A nanobody against a bacterial DUF86 protein, side chain by side chain

One glutamate stands out on a helix of our target, a bacterial DUF86 domain-containing protein: the starting nanobody lays the backbone of its CDR2 loop against it. Nearby lie several aspartates and a patch of nonpolar side chains. The structures we discuss are models, and every effect on binding is a computed estimate that no experiment has checked.

Here is the target: MPRDWRIRRSDIIEACERAMGYVKDVDFTAFQADAMRQDAVVRCIEIIGEAARHMPEDARALFPDVSWEDVVGMRNLLAHEYFGVDLTIVWTTVQEDLPALARSLREK

And here is the starting nanobody: QVQLVESGGGLVRTGGSLRLSCAASGSISRMSIFKWYRQAPGLQREWIATIGSRSKGVYASSVEGRFTGSRENEETVYLYLNNLEPEDTAVYYCEVLDWSSGEAYWGQGTQVTVSS

Here is the predicted structure of the unmutated complex.
Amino acid sequence: MPRDWRIRRSDIIEACERAMGYVKDVDFTAFQADAMRQDAVVRCIEIIGEAARHMPEDARALFPDVSWEDVVGMRNLLAHEYFGVDLTIVWTTVQEDLPALARSLREK
Amino acid sequence: QVQLVESGGGLVRTGGSLRLSCAASGSISRMSIFKWYRQAPGLQREWIATIGSRSKGVYASSVEGRFTGSRENEETVYLYLNNLEPEDTAVYYCEVLDWSSGEAYWGQGTQVTVSS
């Protein structure tokens, strides 16, 4: 079972791309109305944060444009919601942060 | 310890414009997300905008097309208020959600008053 950082990197990229795909051609109003899509995107964010948490420091140094503490912390915002997830946060993350993260990880 | 300070409020006439700013003092993460709210007298606080790290935003329908947010840097976000109407009179607040700590921080608010 490979445990090297390239598997973690691949997991992050794939989860980013799945989340982006889930909201392709979807506006925020439609996203707000679709609990299944919301859950799928949230799960991708959890996967990203968990995979990032296991990236070793020497591998993280290869990607200086990535704020690893923020990527690891991405799931923490989801854990603070007792009456539901803040969908404006989830939406903004998928629209802005996930494309940038996937791009940074692919360029190395 | 993060403190937020809103500024840029004031009195303007109907149709006028203002730029509000929200500045964080202290250390916050680069991917932190800023939110804008407003509270008119006698009403509950209303979410109006969420501004991400790359200045894309999502807006409440009540302000979409008139208000635009932008992220100046990791610590500062602006909200441009255009075509202001008396119904926009409120105290405007910002909130930052710091991803690395999981903490939310709020400012004290800045008053916007729109006269006829």

Numbering is sequential along each chain, with no antibody scheme. That glutamate is the target's Glu96; CDR1 meets its Asp70, and CDR3 covers its Met74 and Leu77. A script chooses the replacements, always in the nanobody, and each trial is compared with the best design so far.

We begin with Val58His, a large predicted loss. Val58, in CDR2, rests against the target's Phe28 and Trp91. With histidine there is no reliable model of the complex, so we can only infer that a bulkier, polar ring suits this aromatic corner poorly.

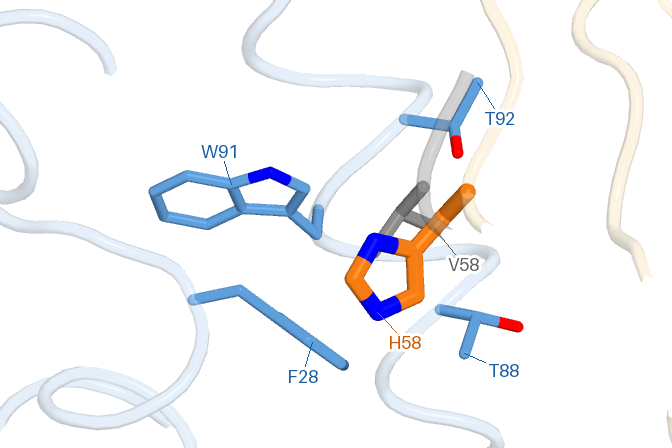
Val58His beside the target's Phe28 and Trp91, with the old side chain gray, the new one orange and target residues blue. In every panel, a dashed line is a polar contact in that particular model; the text counts only contacts that most of the models share.

Trp99Phe, in CDR3, brings a predicted gain, and we keep it. Tryptophan lies on the target's Met74, Leu77 and Thr93. Phenylalanine gives up Thr93, keeps the others, and adds Asp70, Ile89 and a backbone hydrogen bond to Asn76. The smaller ring probably settles more comfortably into this largely nonpolar patch.

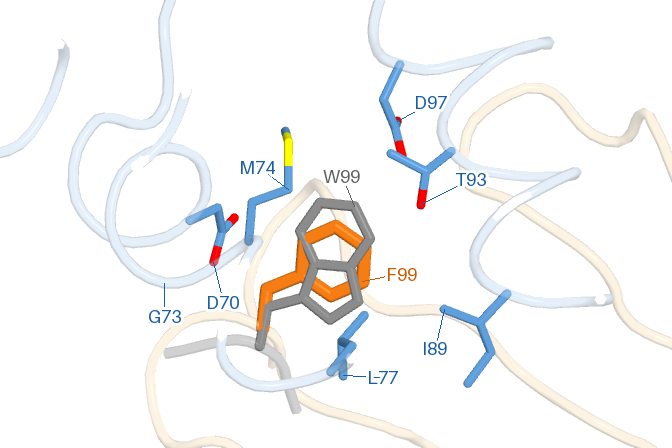
Trp99Phe among the target's Asp70, Met74, Leu77 and Ile89.

Next, Ser29Gly + Arg54Tyr gives a predicted gain, and both are carried forward. In CDR1, glycine gives up serine's hydrogen bond to the target's Asp70. In CDR2, tyrosine preserves arginine's contacts with Glu96, reaches the target's Ala100, and removes a positive charge near the target's Arg103. Relief of that repulsion may help, though this trial cannot separate the replacements.

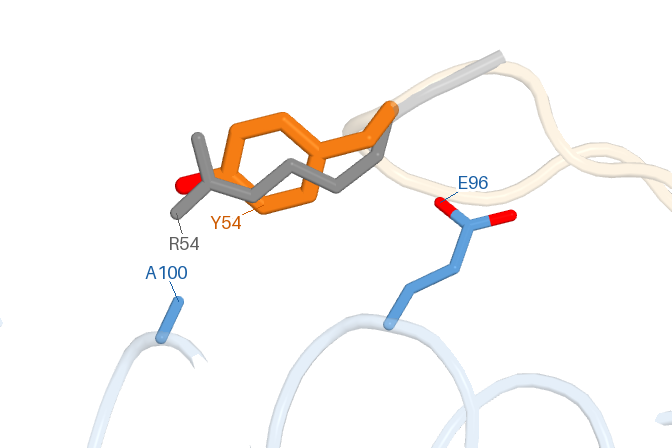
Arg54Tyr with the target's Glu96 and Ala100.

Leu97Ile leaves predicted binding about the same, so leucine stays. Either isomer of this CDR3 residue touches the target's Leu77 and Ile89, which seem indifferent to where the side chain branches.

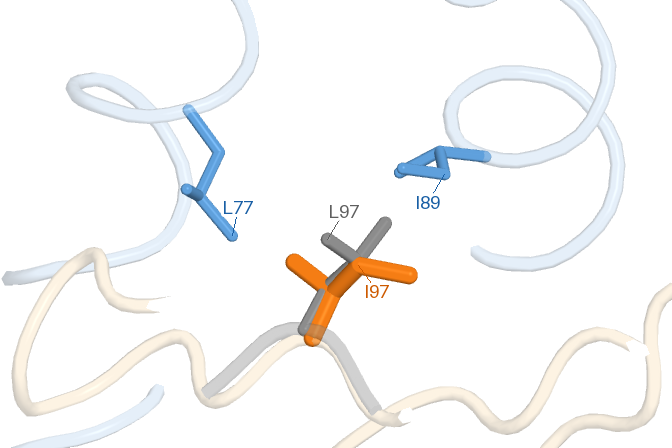
Leu97Ile next to the target's Leu77 and Ile89.

Gly29Ser makes no appreciable predicted difference, and glycine remains. Serine restores the hydrogen bond to the target's Asp70, apparently worth little, perhaps because water serves as well. This reversal points to Tyr54 as the source of the earlier paired gain.

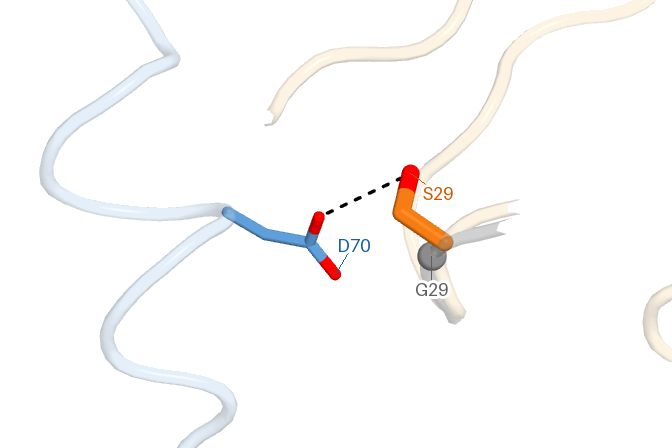
Gly29Ser near the target's Asp70.

With Lys35Arg + Thr50Gly we get a predicted loss. Arginine keeps the salt bridge from CDR1 to the target's Asp86 and adds contacts with Thr88 and Ile89. Glycine, in CDR2, forfeits threonine's hydrogen bond and packing with Thr88, while the nanobody's Ser53 and Tyr54 lose their backbone bonds to Glu96. Either replacement might have shifted the loop.

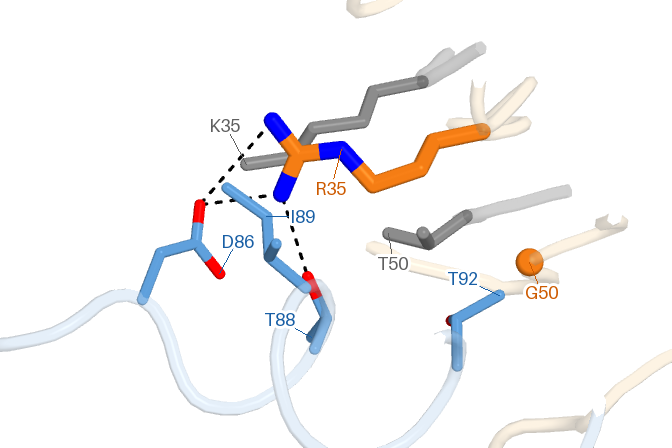
Lys35Arg + Thr50Gly around the target's Asp86, Thr88 and Ile89.

Thr50Ser + Leu97Met + Phe99Leu produces a large predicted loss. The original residues cover the target's Thr88, Leu77, Ile89 and Met74, but the variant cannot be placed with confidence. Removing a methyl group and an aromatic ring while adding a flexible chain may loosen the fit, though we cannot single out a cause.

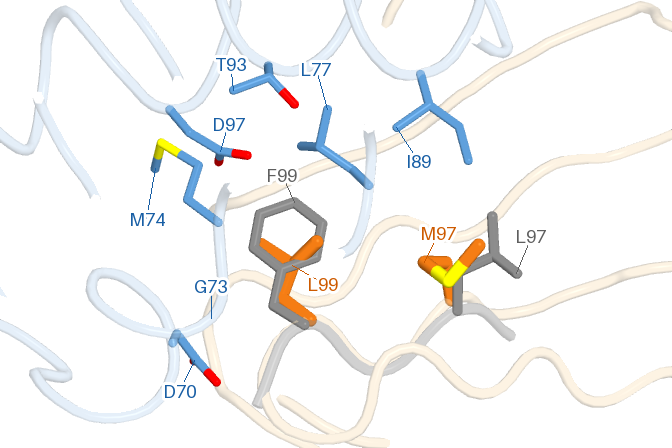
Phe99Leu and Leu97Met near the target's Met74, Leu77 and Ile89.

For Met31Ile + Ser101Val, the outcome is a predicted loss. Isoleucine, in CDR1, retains methionine's contacts with the target's Asp70 and Asp97 but no longer reaches Val71. In CDR3, serine and valine alike only graze the target's Asn76. Methionine's longer reach may matter, but it is not tested alone.

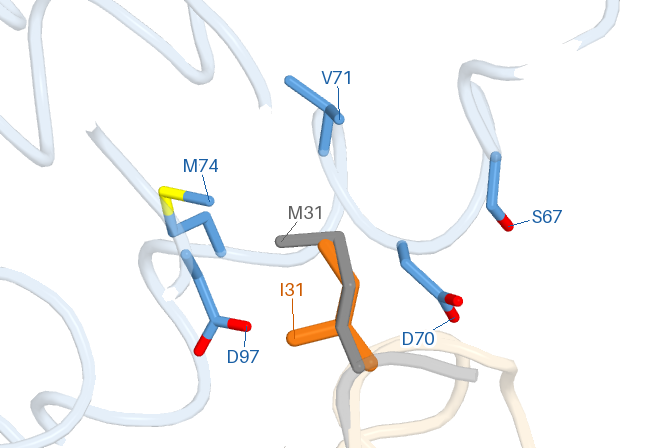
Met31Ile with the target's Asp70, Val71 and Asp97.

Tyr54Phe is neutral in the prediction, and tyrosine stays. Both rings lie against the target's Glu96 and Ala100 with the backbone bond intact, so the hydroxyl looks dispensable.

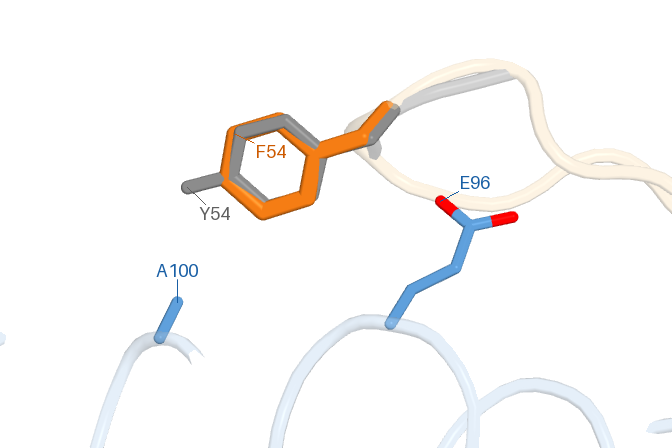
Tyr54Phe against the target's Glu96 and Ala100.

Lys56Ser, in CDR2, yields neither a predicted gain nor a loss, and we retain lysine. Serine drops the hydrogen bond to the target's Gln95 but still touches Glu96 and bonds to it through the backbone. A positive charge seems unnecessary here, even beside a glutamate.

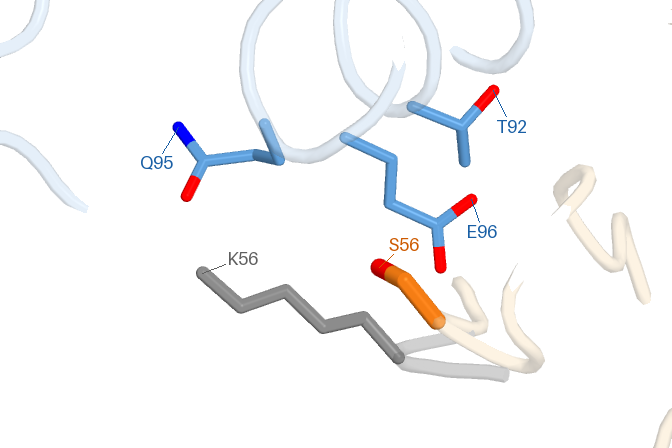
Lys56Ser beside the target's Gln95 and Glu96.

Ser55Gly delivers a predicted gain and joins the best design so far. Serine hardly meets the target's Glu96, whereas glycine makes a backbone hydrogen bond to it, plausibly because the CDR2 turn bends more freely. Other contacts shift too: the nanobody's Ser100 engages Asp70, and its Val58 trades the target's Trp91 for Thr88.

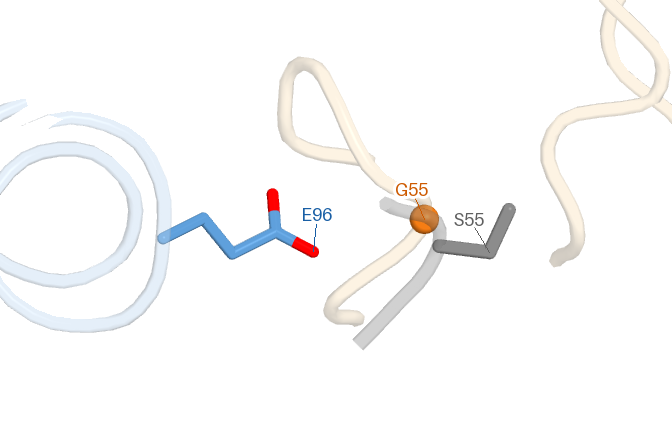
Ser55Gly at the target's Glu96.

Lys35Tyr comes out as a predicted loss. Lysine at this stage forms salt bridges with the target's Glu81 and Asp86, while tyrosine merely brushes Thr88 and Ile89. The likely cost is leaving those acids without a positive partner.

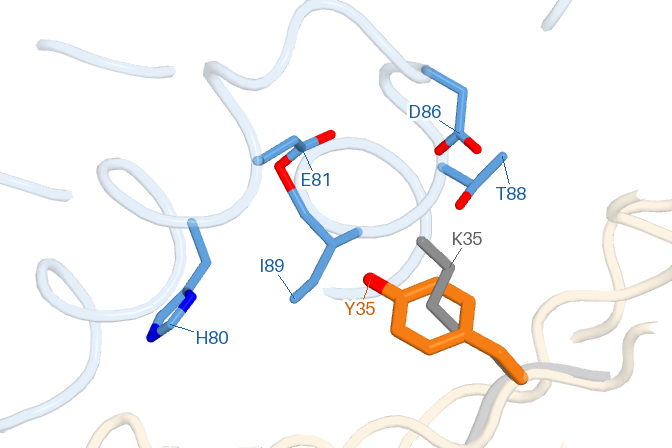
Lys35Tyr near the target's Glu81, Asp86, Thr88 and Ile89.

Glu95Leu, in CDR3, leaves the prediction essentially level and is set aside. Glutamate hydrogen-bonds to the target's His80 but sits near the like charge of Glu81; leucine instead leans on the target's Phe83. The lost bond may offset the added packing and reduced repulsion.

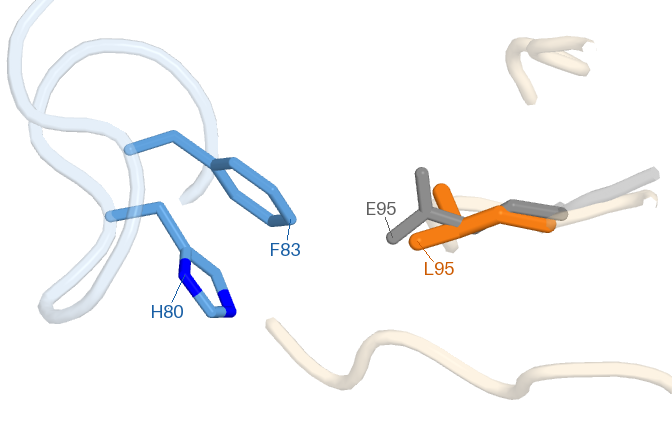
Glu95Leu with the target's His80 and Phe83.

Gly29Ile + Ser53Pro + Gly55Asn results in a large predicted loss. Isoleucine finds no lasting contact, and asparagine keeps glycine's backbone bond to the target's Glu96. Proline, lacking both an amide hydrogen and a hydroxyl, still touches Glu96 and Asp97 but loses serine's hydrogen bonds to them. That makes it a suspect, although the replacements come together.

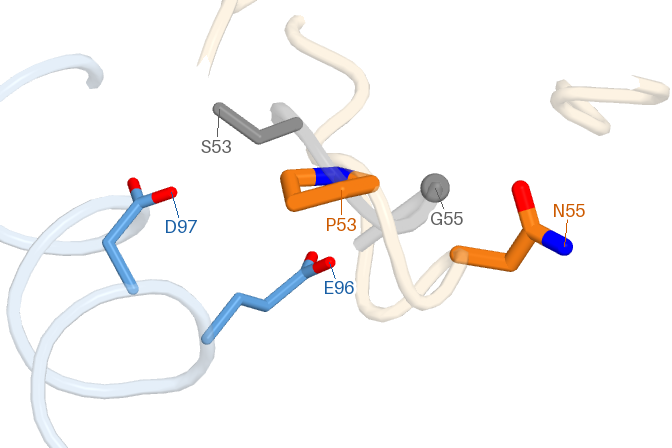
Ser53Pro and Gly55Asn by the target's Glu96 and Asp97.

Ser53Gly causes a large predicted loss. The backbone bond to the target's Glu96 survives, but the hydrogen bond to Asp97 disappears with the side chain. Since proline also lacks that bond, we infer that serine's hydroxyl is an important anchor, and it may steady CDR2 as well.

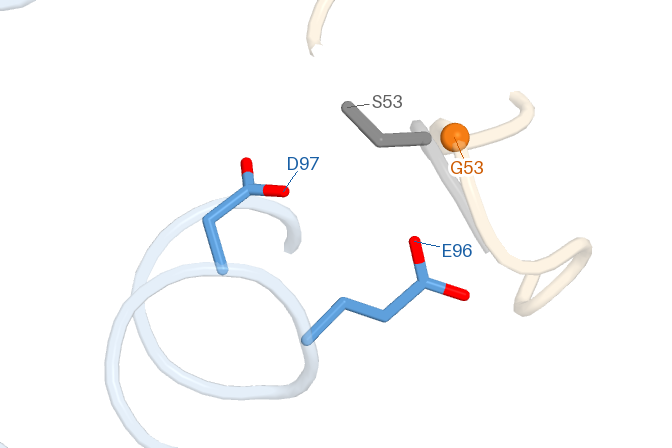
Ser53Gly facing the target's Glu96 and Asp97.

From Ile33Tyr + Gly52Tyr + Leu97Ser comes a large predicted loss. Beforehand, Ile33 in CDR1 touches the target's Ile89, Gly52 in CDR2 skims Thr92 and Glu96, and Leu97 meets Leu77 and His80. The variant has no dependable bound arrangement. The rings may crowd the interface, and serine may leave a nonpolar surface uncovered.

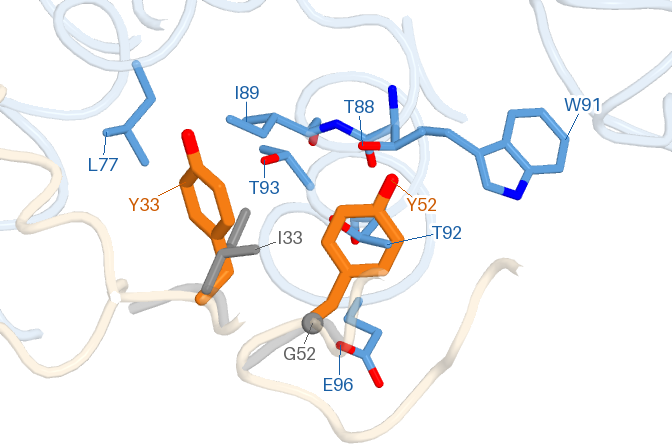
Ile33Tyr and Gly52Tyr, with the variant laid onto the earlier design's pose, near the target's Ile89, Thr92 and Glu96.

Ile33Val + Lys56Leu + Leu97Ile gives a predicted gain, and all are kept. Valine still touches the target's Ile89, and isoleucine keeps Leu77 while leaving His80. Leucine at 56 preserves lysine's contacts with the target's Gln95 and Glu96 and adds Thr92. Its broader nonpolar contact may help, and Leu97Ile was neutral earlier, but the gain belongs to the combination.

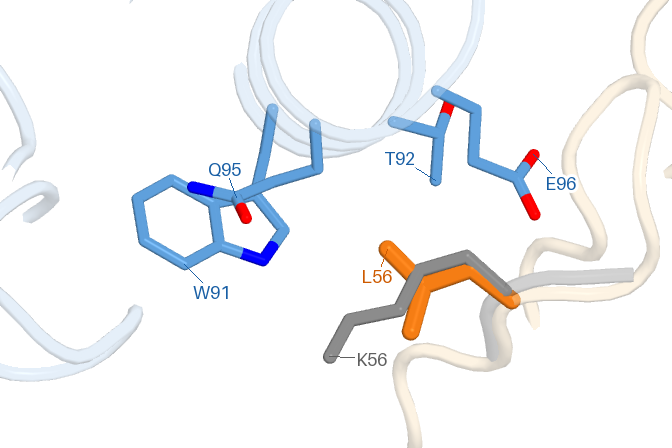
Lys56Leu against the target's Thr92, Gln95 and Glu96.

That makes the best design overall Ser29Gly + Ile33Val + Arg54Tyr + Ser55Gly + Lys56Leu + Leu97Ile + Trp99Phe, a large predicted gain over the start, with a confidently modeled interface.

Its sequence is: QVQLVESGGGLVRTGGSLRLSCAASGSIGRMSVFKWYRQAPGLQREWIATIGSYGLGVYASSVEGRFTGSRENEETVYLYLNNLEPEDTAVYYCEVIDFSSGEAYWGQGTQVTVSS

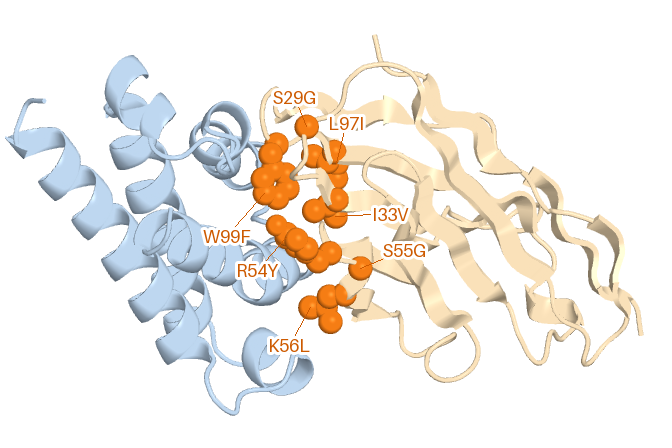
The final complex, with the target pale blue, the nanobody pale orange and side chains that differ from the start as orange spheres.

So what does this target want? The predictions favor a CDR2 backbone that hydrogen-bonds to the target's Glu96, with serine at 53 reaching Asp97, an aromatic ring at 54 and glycine at 55. They favor lysine at 35 opposite the target's Asp86, phenylalanine at 99 over Met74 and Leu77, and valine at 58 beside Phe28. With less certainty, they support methionine at 31 by Asp70, threonine at 50 against Thr88, and aliphatic side chains at 33, 56 and 97.

They argue against removing the hydroxyl at 53, putting tyrosine at 35 or histidine at 58, and, more tentatively, arginine at 54 or bulky rings at 33 and 52. Above all, the predictions ask us to weigh hydrogen bonds individually: the nanobody's side-chain bonds from 29 and 56 appear expendable, while the one from Ser53 appears well worth protecting.